# Shaping a minibinder against EsxB

The surface our binder covers is a long, mostly helical face of EsxB, an ESAT-6-like protein from Mycobacteriaceae. Nonpolar side chains run along it, bordered by polar and charged ones. The binder has 73 residues and lays two helices against this face.

Target sequence: MAEMKTDAATLAQEAGNFERISGDLKTQIDQVESTAGSLQGQWRGAAGTAAQAAVVRFQEAANKQKQELDEISTNIRQAGVQYSRADEEQQQALSSQMGF

Starting binder: MSEKKEEKKKLIKALEVNEDGLDTFIESAKKIIEQSEKDGESKKEIELLKKILSDNKAHKEYTKEVIEELKKI

Computed backbone of the complex, before any changes:
């Protein structure tokens, strides 16, 4: 059915988009953690302690999510590889031209 | 305008960027779930993505919580 061929190509495209978006999200998480780390020694009083506690909860959820992104991207990449077998040959040719 | 106030603004900005990134991720994950269900793919992969979306909601809530606490300082 033509719809199944279109759906398979769409899944491969969305897998590539998802991996890119996941990488961006990891970078954004790292930026938040780095910025918060540079500020944590400067927060004082009850309000500063409350903000630090909130950052800890964020870090726990964010780190769990980074781990989940690594797990799921492997499964999605494997599905995309099945549809890119022909592109694999052209991708190898491009890599040789770039002088690896 | 102290340096502490500018550094707080930087952290709030980074958190807002992260919140937008979570929304973008949620939309991408939903597209993969929809396409995977159309293709008849494994329920295991779809269930993993749905678990990630659930954890993503907690991540987004904590992101907002940090922003709210920072505004009190």
């Amino acid at each position: 059915m033509a719809e199944m061929k279109t759906d398979a190509a769409t899944l491969a495209q969305e897998a590539g988009n998802f991996e890119r978006i996941s990488g961006d999200l990891k970078t954004q998480i790292d930026q938040v953690e780095s910025t918060a780390g540079s500020l944590q020694g400067q927060w004082r009083g009850a309000a500063g302690t409350a903000a630090q506690a909130a950052v800890v909860r964020f870090q726990e959820a964010a780190n769990k999510q980074k781990q989940e992104l690594d797990e799921i991207s492997t499964n999605i990449r494997q599905a995309g590889v099945q549809y890119s077998r022909a592109d694999e040959e052209q991708q190898q040719a491009l890599s040789s031209q770039m002088g690896f | 305008m102290s340096e502490k106030k500018e550094e707080k603004k930087k952290l709030i900005k980074a958190l807002e960027v992260n919140e937008d990134g979570l929304d973008t991720f949620i939309e991408s994950a939903k597209k993969i779930i929809e396409q995977s269900e159309k293709d008849g793919e494994s329920k295991k992969e779809i269930e993993l993505l749905k678990k990630i979306l659930s954890d993503n909601k907690a991540h987004k809530e904590y992101t907002k919580e940090v922003i709210e606490e920072l505004k009190k300082i």

Every structure and outcome here is a model's prediction, and none comes from laboratory measurement. Substitutions are always in the binder, and each mutant is built on, and compared with, the best design so far.

## 1. G21I

Q: G21, in the first helix, only grazes the target's L25 and Q28. Could G21I give the binder a tighter predicted hold?

A: Yes, a tighter hold is predicted. The isoleucine packs against the target's D24, L25 and Q28, probably filling space that glycine leaves empty. Replacing glycine may also steady the helix. G21I is carried forward.

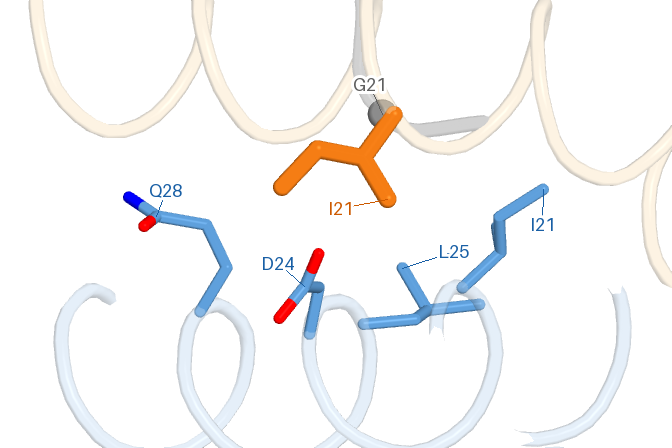
G21I beside the target's I21, D24, L25 and Q28, with the old side chain gray, the new one orange and target residues blue. Dashes in these pictures mark polar contacts in a single prediction; the discussion ignores those that don't recur across predictions.

## 2. A14E and Q35L

Q: In the first helix, A14 makes a backbone hydrogen bond to the target's Q28, and Q35 rests on the target's L11. Do A14E and Q35L improve, impair or maintain predicted binding?

A: They likely improve it. The glutamate keeps the backbone bond and adds hydrogen bonds to the target's Q31 and T35, while the leucine covers the target's T10, L11 and E14. Either the polar pairing or the broader packing could be responsible. Both substitutions join the best design so far.

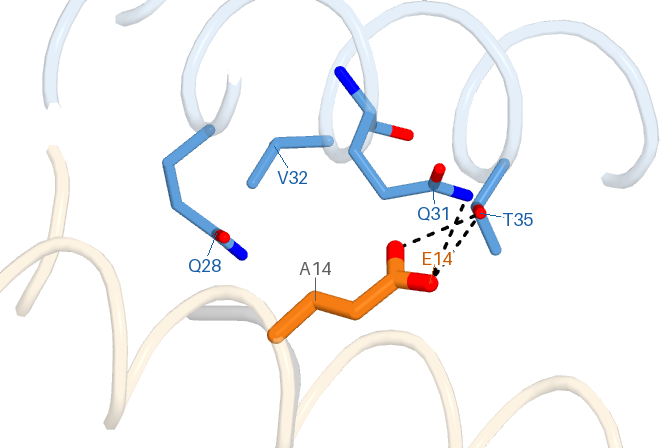
A14E with the target's Q28, Q31, V32 and T35.

## 3. D55Y and Y62F

Q: In the second helix, D55 forms a salt bridge with the target's K64 and touches Q65 and E68. Y62 lies against the target's R57, F58 and A61. What happens to modelled binding with D55Y and Y62F?

A: It probably deteriorates. Phenylalanine keeps the same partners, but the new tyrosine gives up the salt bridge and the Q65 contact. That loss is a plausible cause, though neither substitution is tested alone.

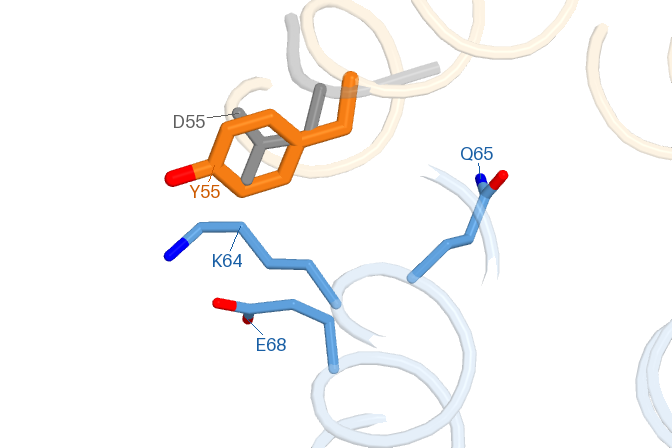
D55Y with the target's K64, Q65 and E68.

## 4. A29M

Q: A29, in the first helix, just reaches the target's F18. Is A29M predicted to be beneficial, detrimental or neutral?

A: Detrimental, in the model. Methionine does pack on F18, but the binder's E45 loses the target's N75, and its L48 loses E71 and I72. The longer side chain may wedge the second helix away.

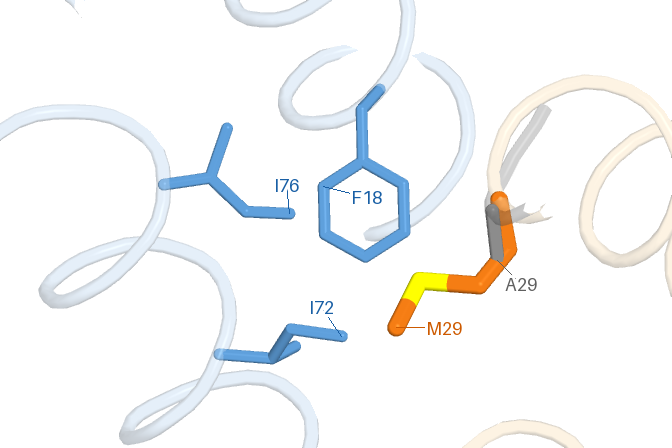
A29M with the target's F18, I72 and I76.

## 5. Y62N

Q: The ring of Y62 rests on the target's R57, F58 and A61. What is the expected binding outcome of Y62N?

A: Probably diminished binding. Asparagine hardly reaches those residues, and the binder's V66 slips off the target's V55. A short polar amide may be a poor match for this largely nonpolar patch.

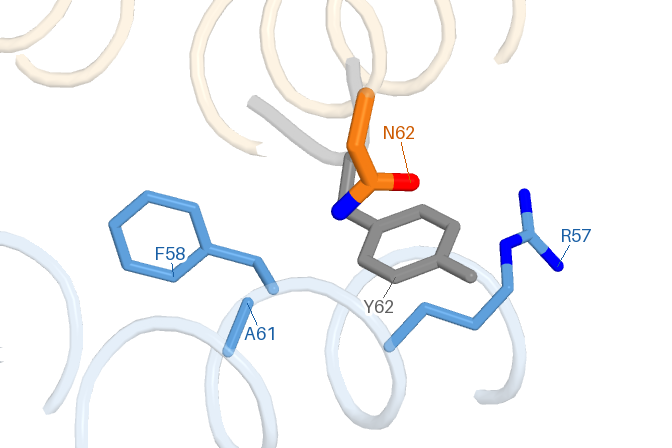
Y62N with the target's R57, F58 and A61.

## 6. E47N

Q: E47, in the second helix, has no lasting contact with the target. Could E47N tighten the predicted hold?

A: No, the predicted hold stays similar. Asparagine finds no partner either, so the position seems to lie outside the interface. E47 stays.

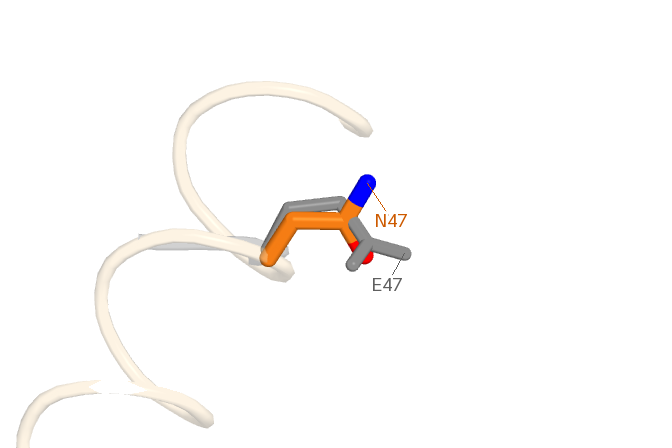
E47N, with no target residue close enough to draw.

## 7. K4F and K51E

Q: K4, near the binder's start, touches the target's Q42. K51, in the second helix, forms a salt bridge with the target's E68 but sits near the like-charged K64. Do K4F and K51E improve, impair or maintain predicted binding?

A: They likely maintain it, and neither is kept. Phenylalanine adds contact with the target's L39, while glutamate loses the bridge and now faces a like charge in E68. With both charges nearby, either sign at position 51 may be a compromise.

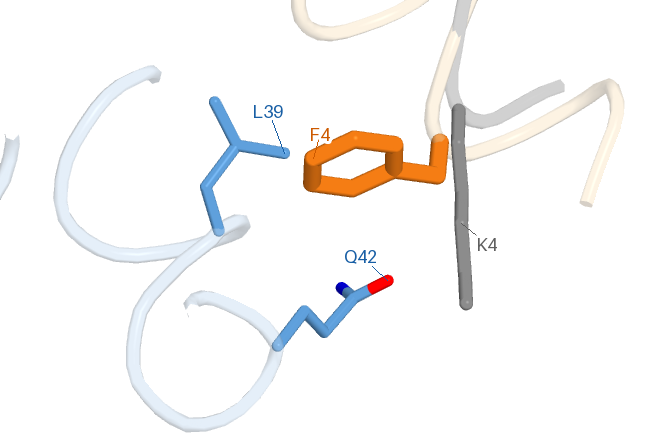
K4F with the target's L39 and Q42.

## 8. L11S and A58N

Q: The binder's L11, in the first helix, nestles among the target's V32, T35, A36 and L39. A58, in the second, skims the target's A61. What happens to modelled binding with L11S and A58N?

A: It probably deteriorates. Serine scarcely reaches the leucine's patch, and asparagine remains as marginal as alanine. Lost hydrophobic packing at position 11 is the likelier cause, although the pair is not separated.

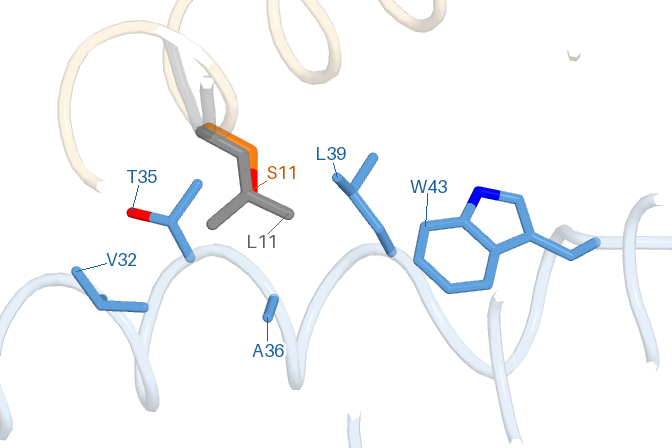
L11S with the target's V32, T35, A36, L39 and W43.

## 9. K4F

Q: K4 leans on the target's Q42. Taken alone, is K4F predicted to be beneficial, detrimental or neutral?

A: Neutral, by prediction. The ring again reaches the target's L39 as well as Q42, but packing at this end seems to count for little. This also suggests that K51E has little effect in mutant 7.

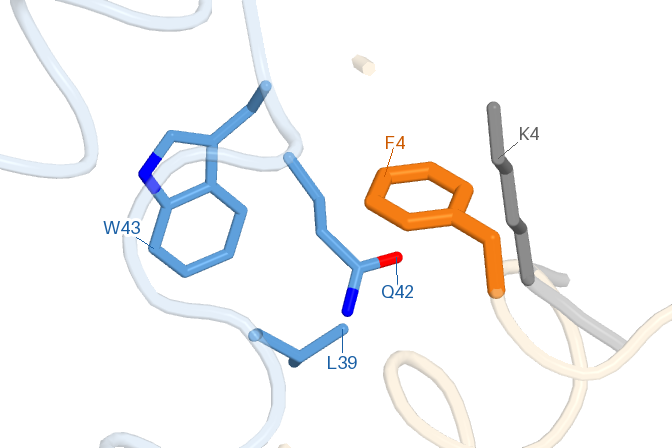
K4F with the target's L39, Q42 and W43.

## 10. D39A and Y62A

Q: D39, late in the first helix, hydrogen-bonds to the target's Y83, and Y62 covers the target's R57, F58 and A61. What is the expected binding outcome of D39A and Y62A?

A: Probably unchanged binding, and neither is adopted. The Y83 bond disappears, and the alanine at 62 retains only F58. The contacts do not explain why this costs so little. Perhaps a small nonpolar residue suits the spot better than asparagine, or D39A offsets a loss.

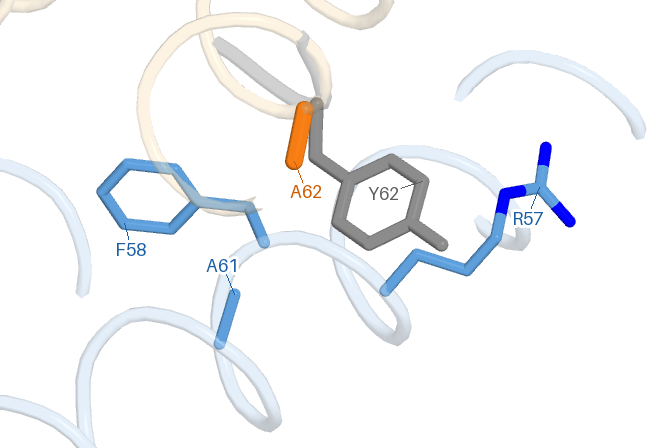
Y62A with the target's R57, F58 and A61.

## 11. E41S

Q: E41, in the loop between the helices, brushes the target's Y83. Could E41S give a tighter predicted hold?

A: No, the modelled hold is much the same. Serine makes no steady contact, and the faint original one apparently contributes little.

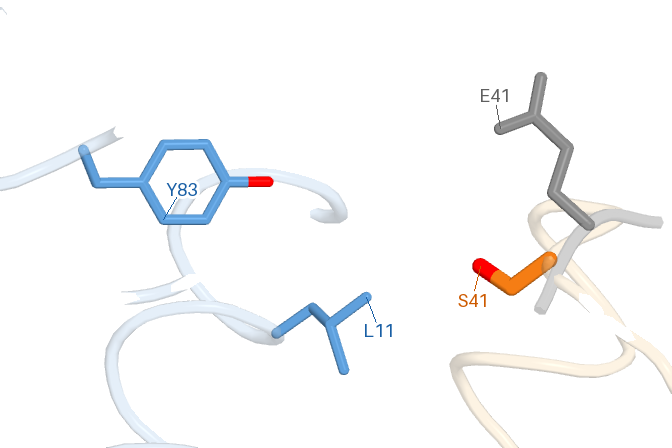
E41S with the target's L11 and Y83.

## 12. K4E and S36N

Q: K4 touches the target's Q42, and S36, in the first helix, grazes the target's L11. Do K4E and S36N improve, impair or maintain predicted binding?

A: They likely maintain it. Both new residues make the same contacts as the old. Since Q42 is uncharged, reversing the charge beside it may matter little.

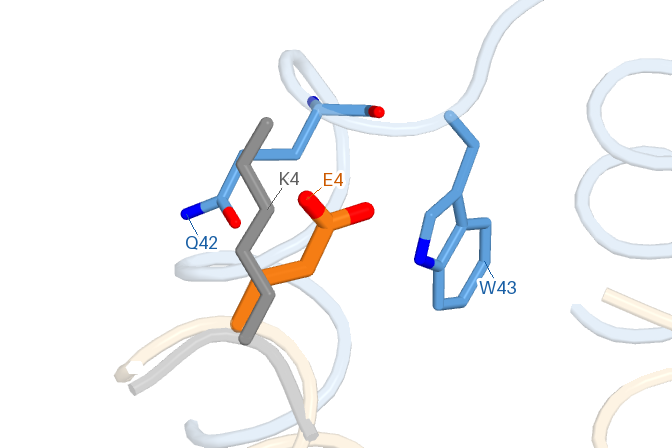
K4E with the target's Q42 and W43.

## 13. E7L

Q: E7, early in the first helix, lies against the target's L39. What happens to modelled binding with E7L?

A: It probably stays level. Leucine packs on L39 too and gains no other partner. The carbon stem of glutamate may already supply what this contact needs.

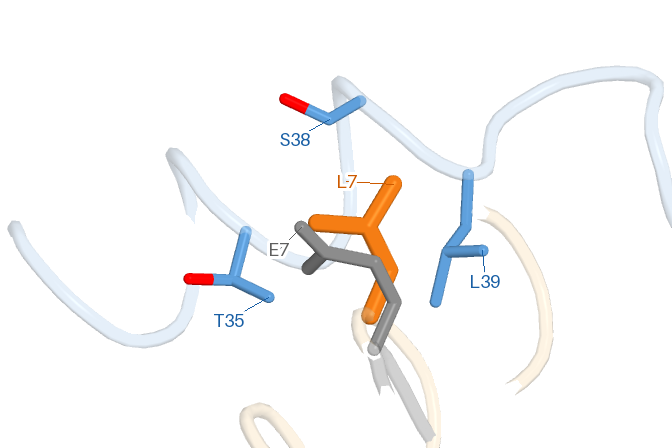
E7L with the target's T35, S38 and L39.

## 14. L49R and Y62L

Q: L49, in the second helix, packs against the target's F18 and I72, and Y62 against the target's R57, F58 and A61. Are L49R and Y62L together predicted to be beneficial, detrimental or neutral?

A: Detrimental, the model suggests. Arginine keeps I72 and hydrogen-bonds to the target's N75 but leaves F18, while the new leucine holds only R57. Losing contact with either phenylalanine, or bringing a charge into a nonpolar patch, could explain it.

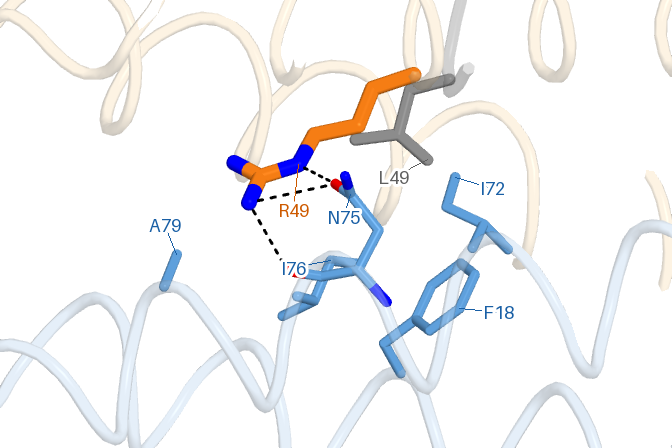
L49R with the target's F18, I72, N75, I76 and A79.

## 15. N18Y and E65V

Q: N18, in the first helix, touches the target's Q28 and F58. E65, in the second, forms a salt bridge with the target's R57. What is the expected binding outcome of N18Y and E65V?

A: Probably diminished binding. Tyrosine adds contacts with the target's L25 and I29 and a hydrogen bond to Q65, but valine loses the bridge. The binder's E14 and I52 also lose hydrogen bonds to the target's Q31 and Q65, respectively. Crowding by the ring or the missing bridge may be responsible.

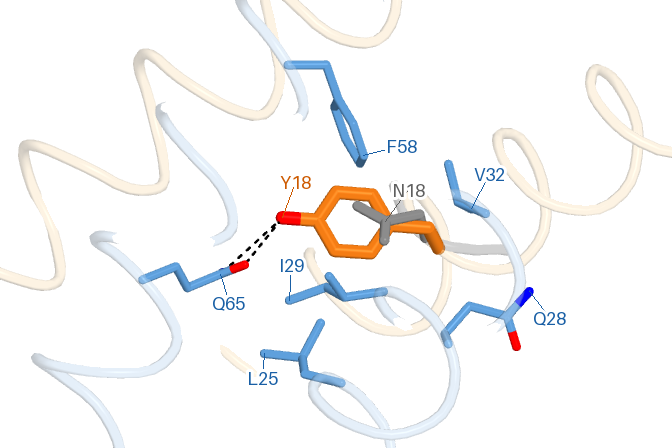
N18Y with the target's L25, Q28, I29, V32, F58 and Q65.

## 16. K31R

Q: K31, in the first helix, only just meets the target's E14. Could K31R tighten the predicted hold?

A: No, a similar hold is predicted, so K31 stays. Arginine forms a salt bridge with that glutamate, but a charge pair at the rim probably gains little in competition with water.

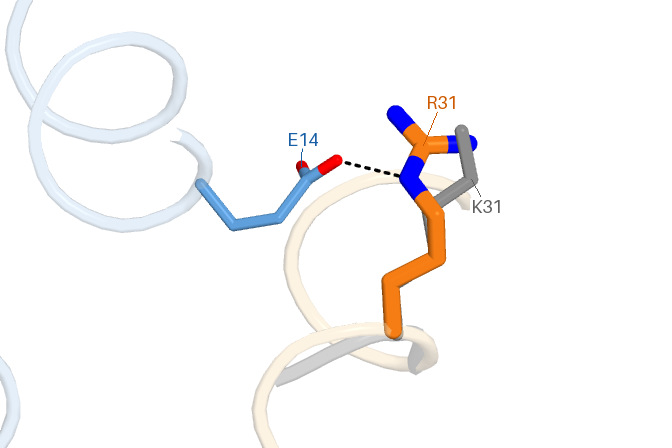
K31R with the target's E14.

## 17. H59N and T63L

Q: In the second helix, H59 packs among the target's I29, F58 and A62 and hydrogen-bonds to Q65. T63 touches the target's F58. Do H59N and T63L improve, impair or maintain predicted binding?

A: They likely impair it. Leucine keeps F58, but asparagine only skims the target's A61 and Q65. Losing a ring that both packs and hydrogen-bonds is the more plausible cause, though T63L may contribute.

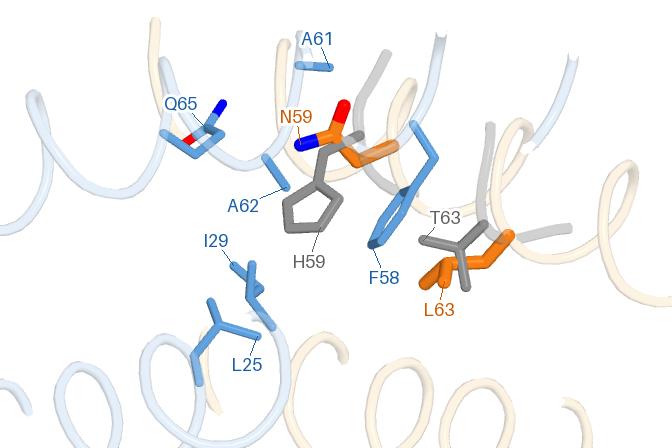
H59N and T63L with the target's L25, I29, F58, A61, A62 and Q65.

## 18. L48K and E69R

Q: Toward opposite ends of the second helix, L48 rests on the target's E71 and I72, and E69 on the target's A50 and A51. What happens to modelled binding with L48K and E69R?

A: It probably deteriorates sharply, and the binder adopts a different pose. Lysine has no stable partner, while arginine forms a salt bridge with the target's E14, far from the original site. Lost packing or the added positive charge may undermine the original arrangement.

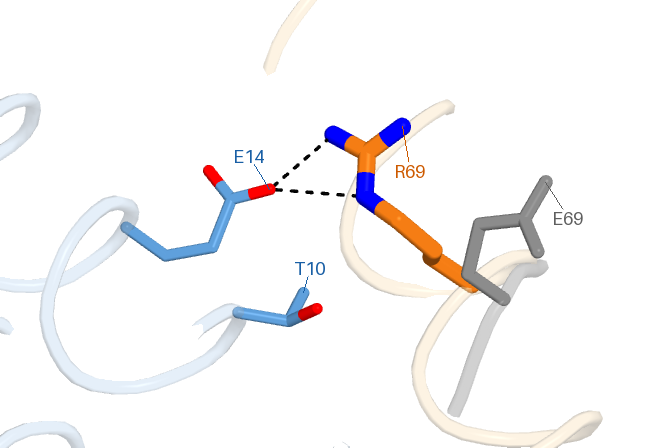
E69R with the target's T10 and E14, the old binder laid onto the new pose.

## 19. E45D

Q: E45, early in the second helix, touches the target's N75. Is E45D predicted to be beneficial, detrimental or neutral?

A: Neutral in the prediction, so it is not kept. Aspartate hydrogen-bonds to N75 and also touches the target's I72, but these peripheral gains seem too small to matter.

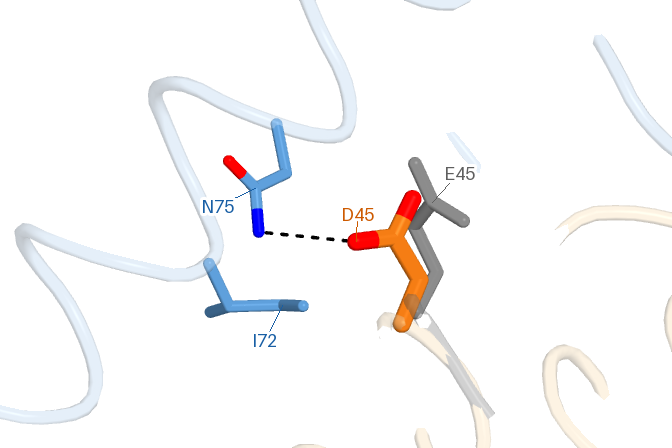
E45D with the target's I72 and N75.

## What this target wants

The best design overall is mutant 2, carrying A14E, G21I and Q35L. It is predicted to bind better than the starting design, with a confidently modelled interface.

Final binder: MSEKKEEKKKLIKELEVNEDILDTFIESAKKIIELSEKDGESKKEIELLKKILSDNKAHKEYTKEVIEELKKI

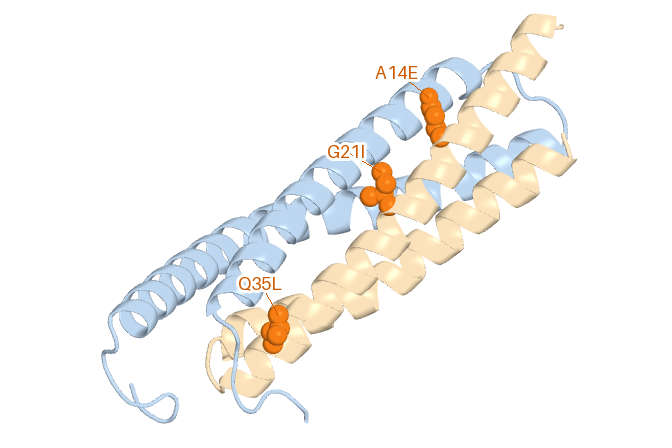
The whole final complex, with the target pale blue, the binder pale orange and side chains that differ from the start as orange spheres.

The predictions favor nonpolar side chains along the target's hydrophobic stripe. The clearest case is isoleucine at binder position 21, beside the target's L25. Paired substitutions also support leucines at 11, 35, 48 and 49. The binder's F25, never varied, packs centrally against the target's F18, I21, L25 and L69.

Around that core, the predictions favor matched polar partners: the binder's E14 with the target's Q31 and T35, H59 with Q65, D55 with K64, and E65 with R57. All of this evidence comes from paired changes. Tyrosine remains a sound choice at binder position 62, although alanine is tolerated alongside D39A.

The models argue against methionine at binder position 29 and asparagine at 62 and, less directly, against replacing interface leucines with polar or charged residues. The combination of L48K and E69R is the one most to avoid. Changes tried at binder positions 4, 7, 31, 36, 41, 45, 47 and 51 leave predicted binding about level, even when they add a contact.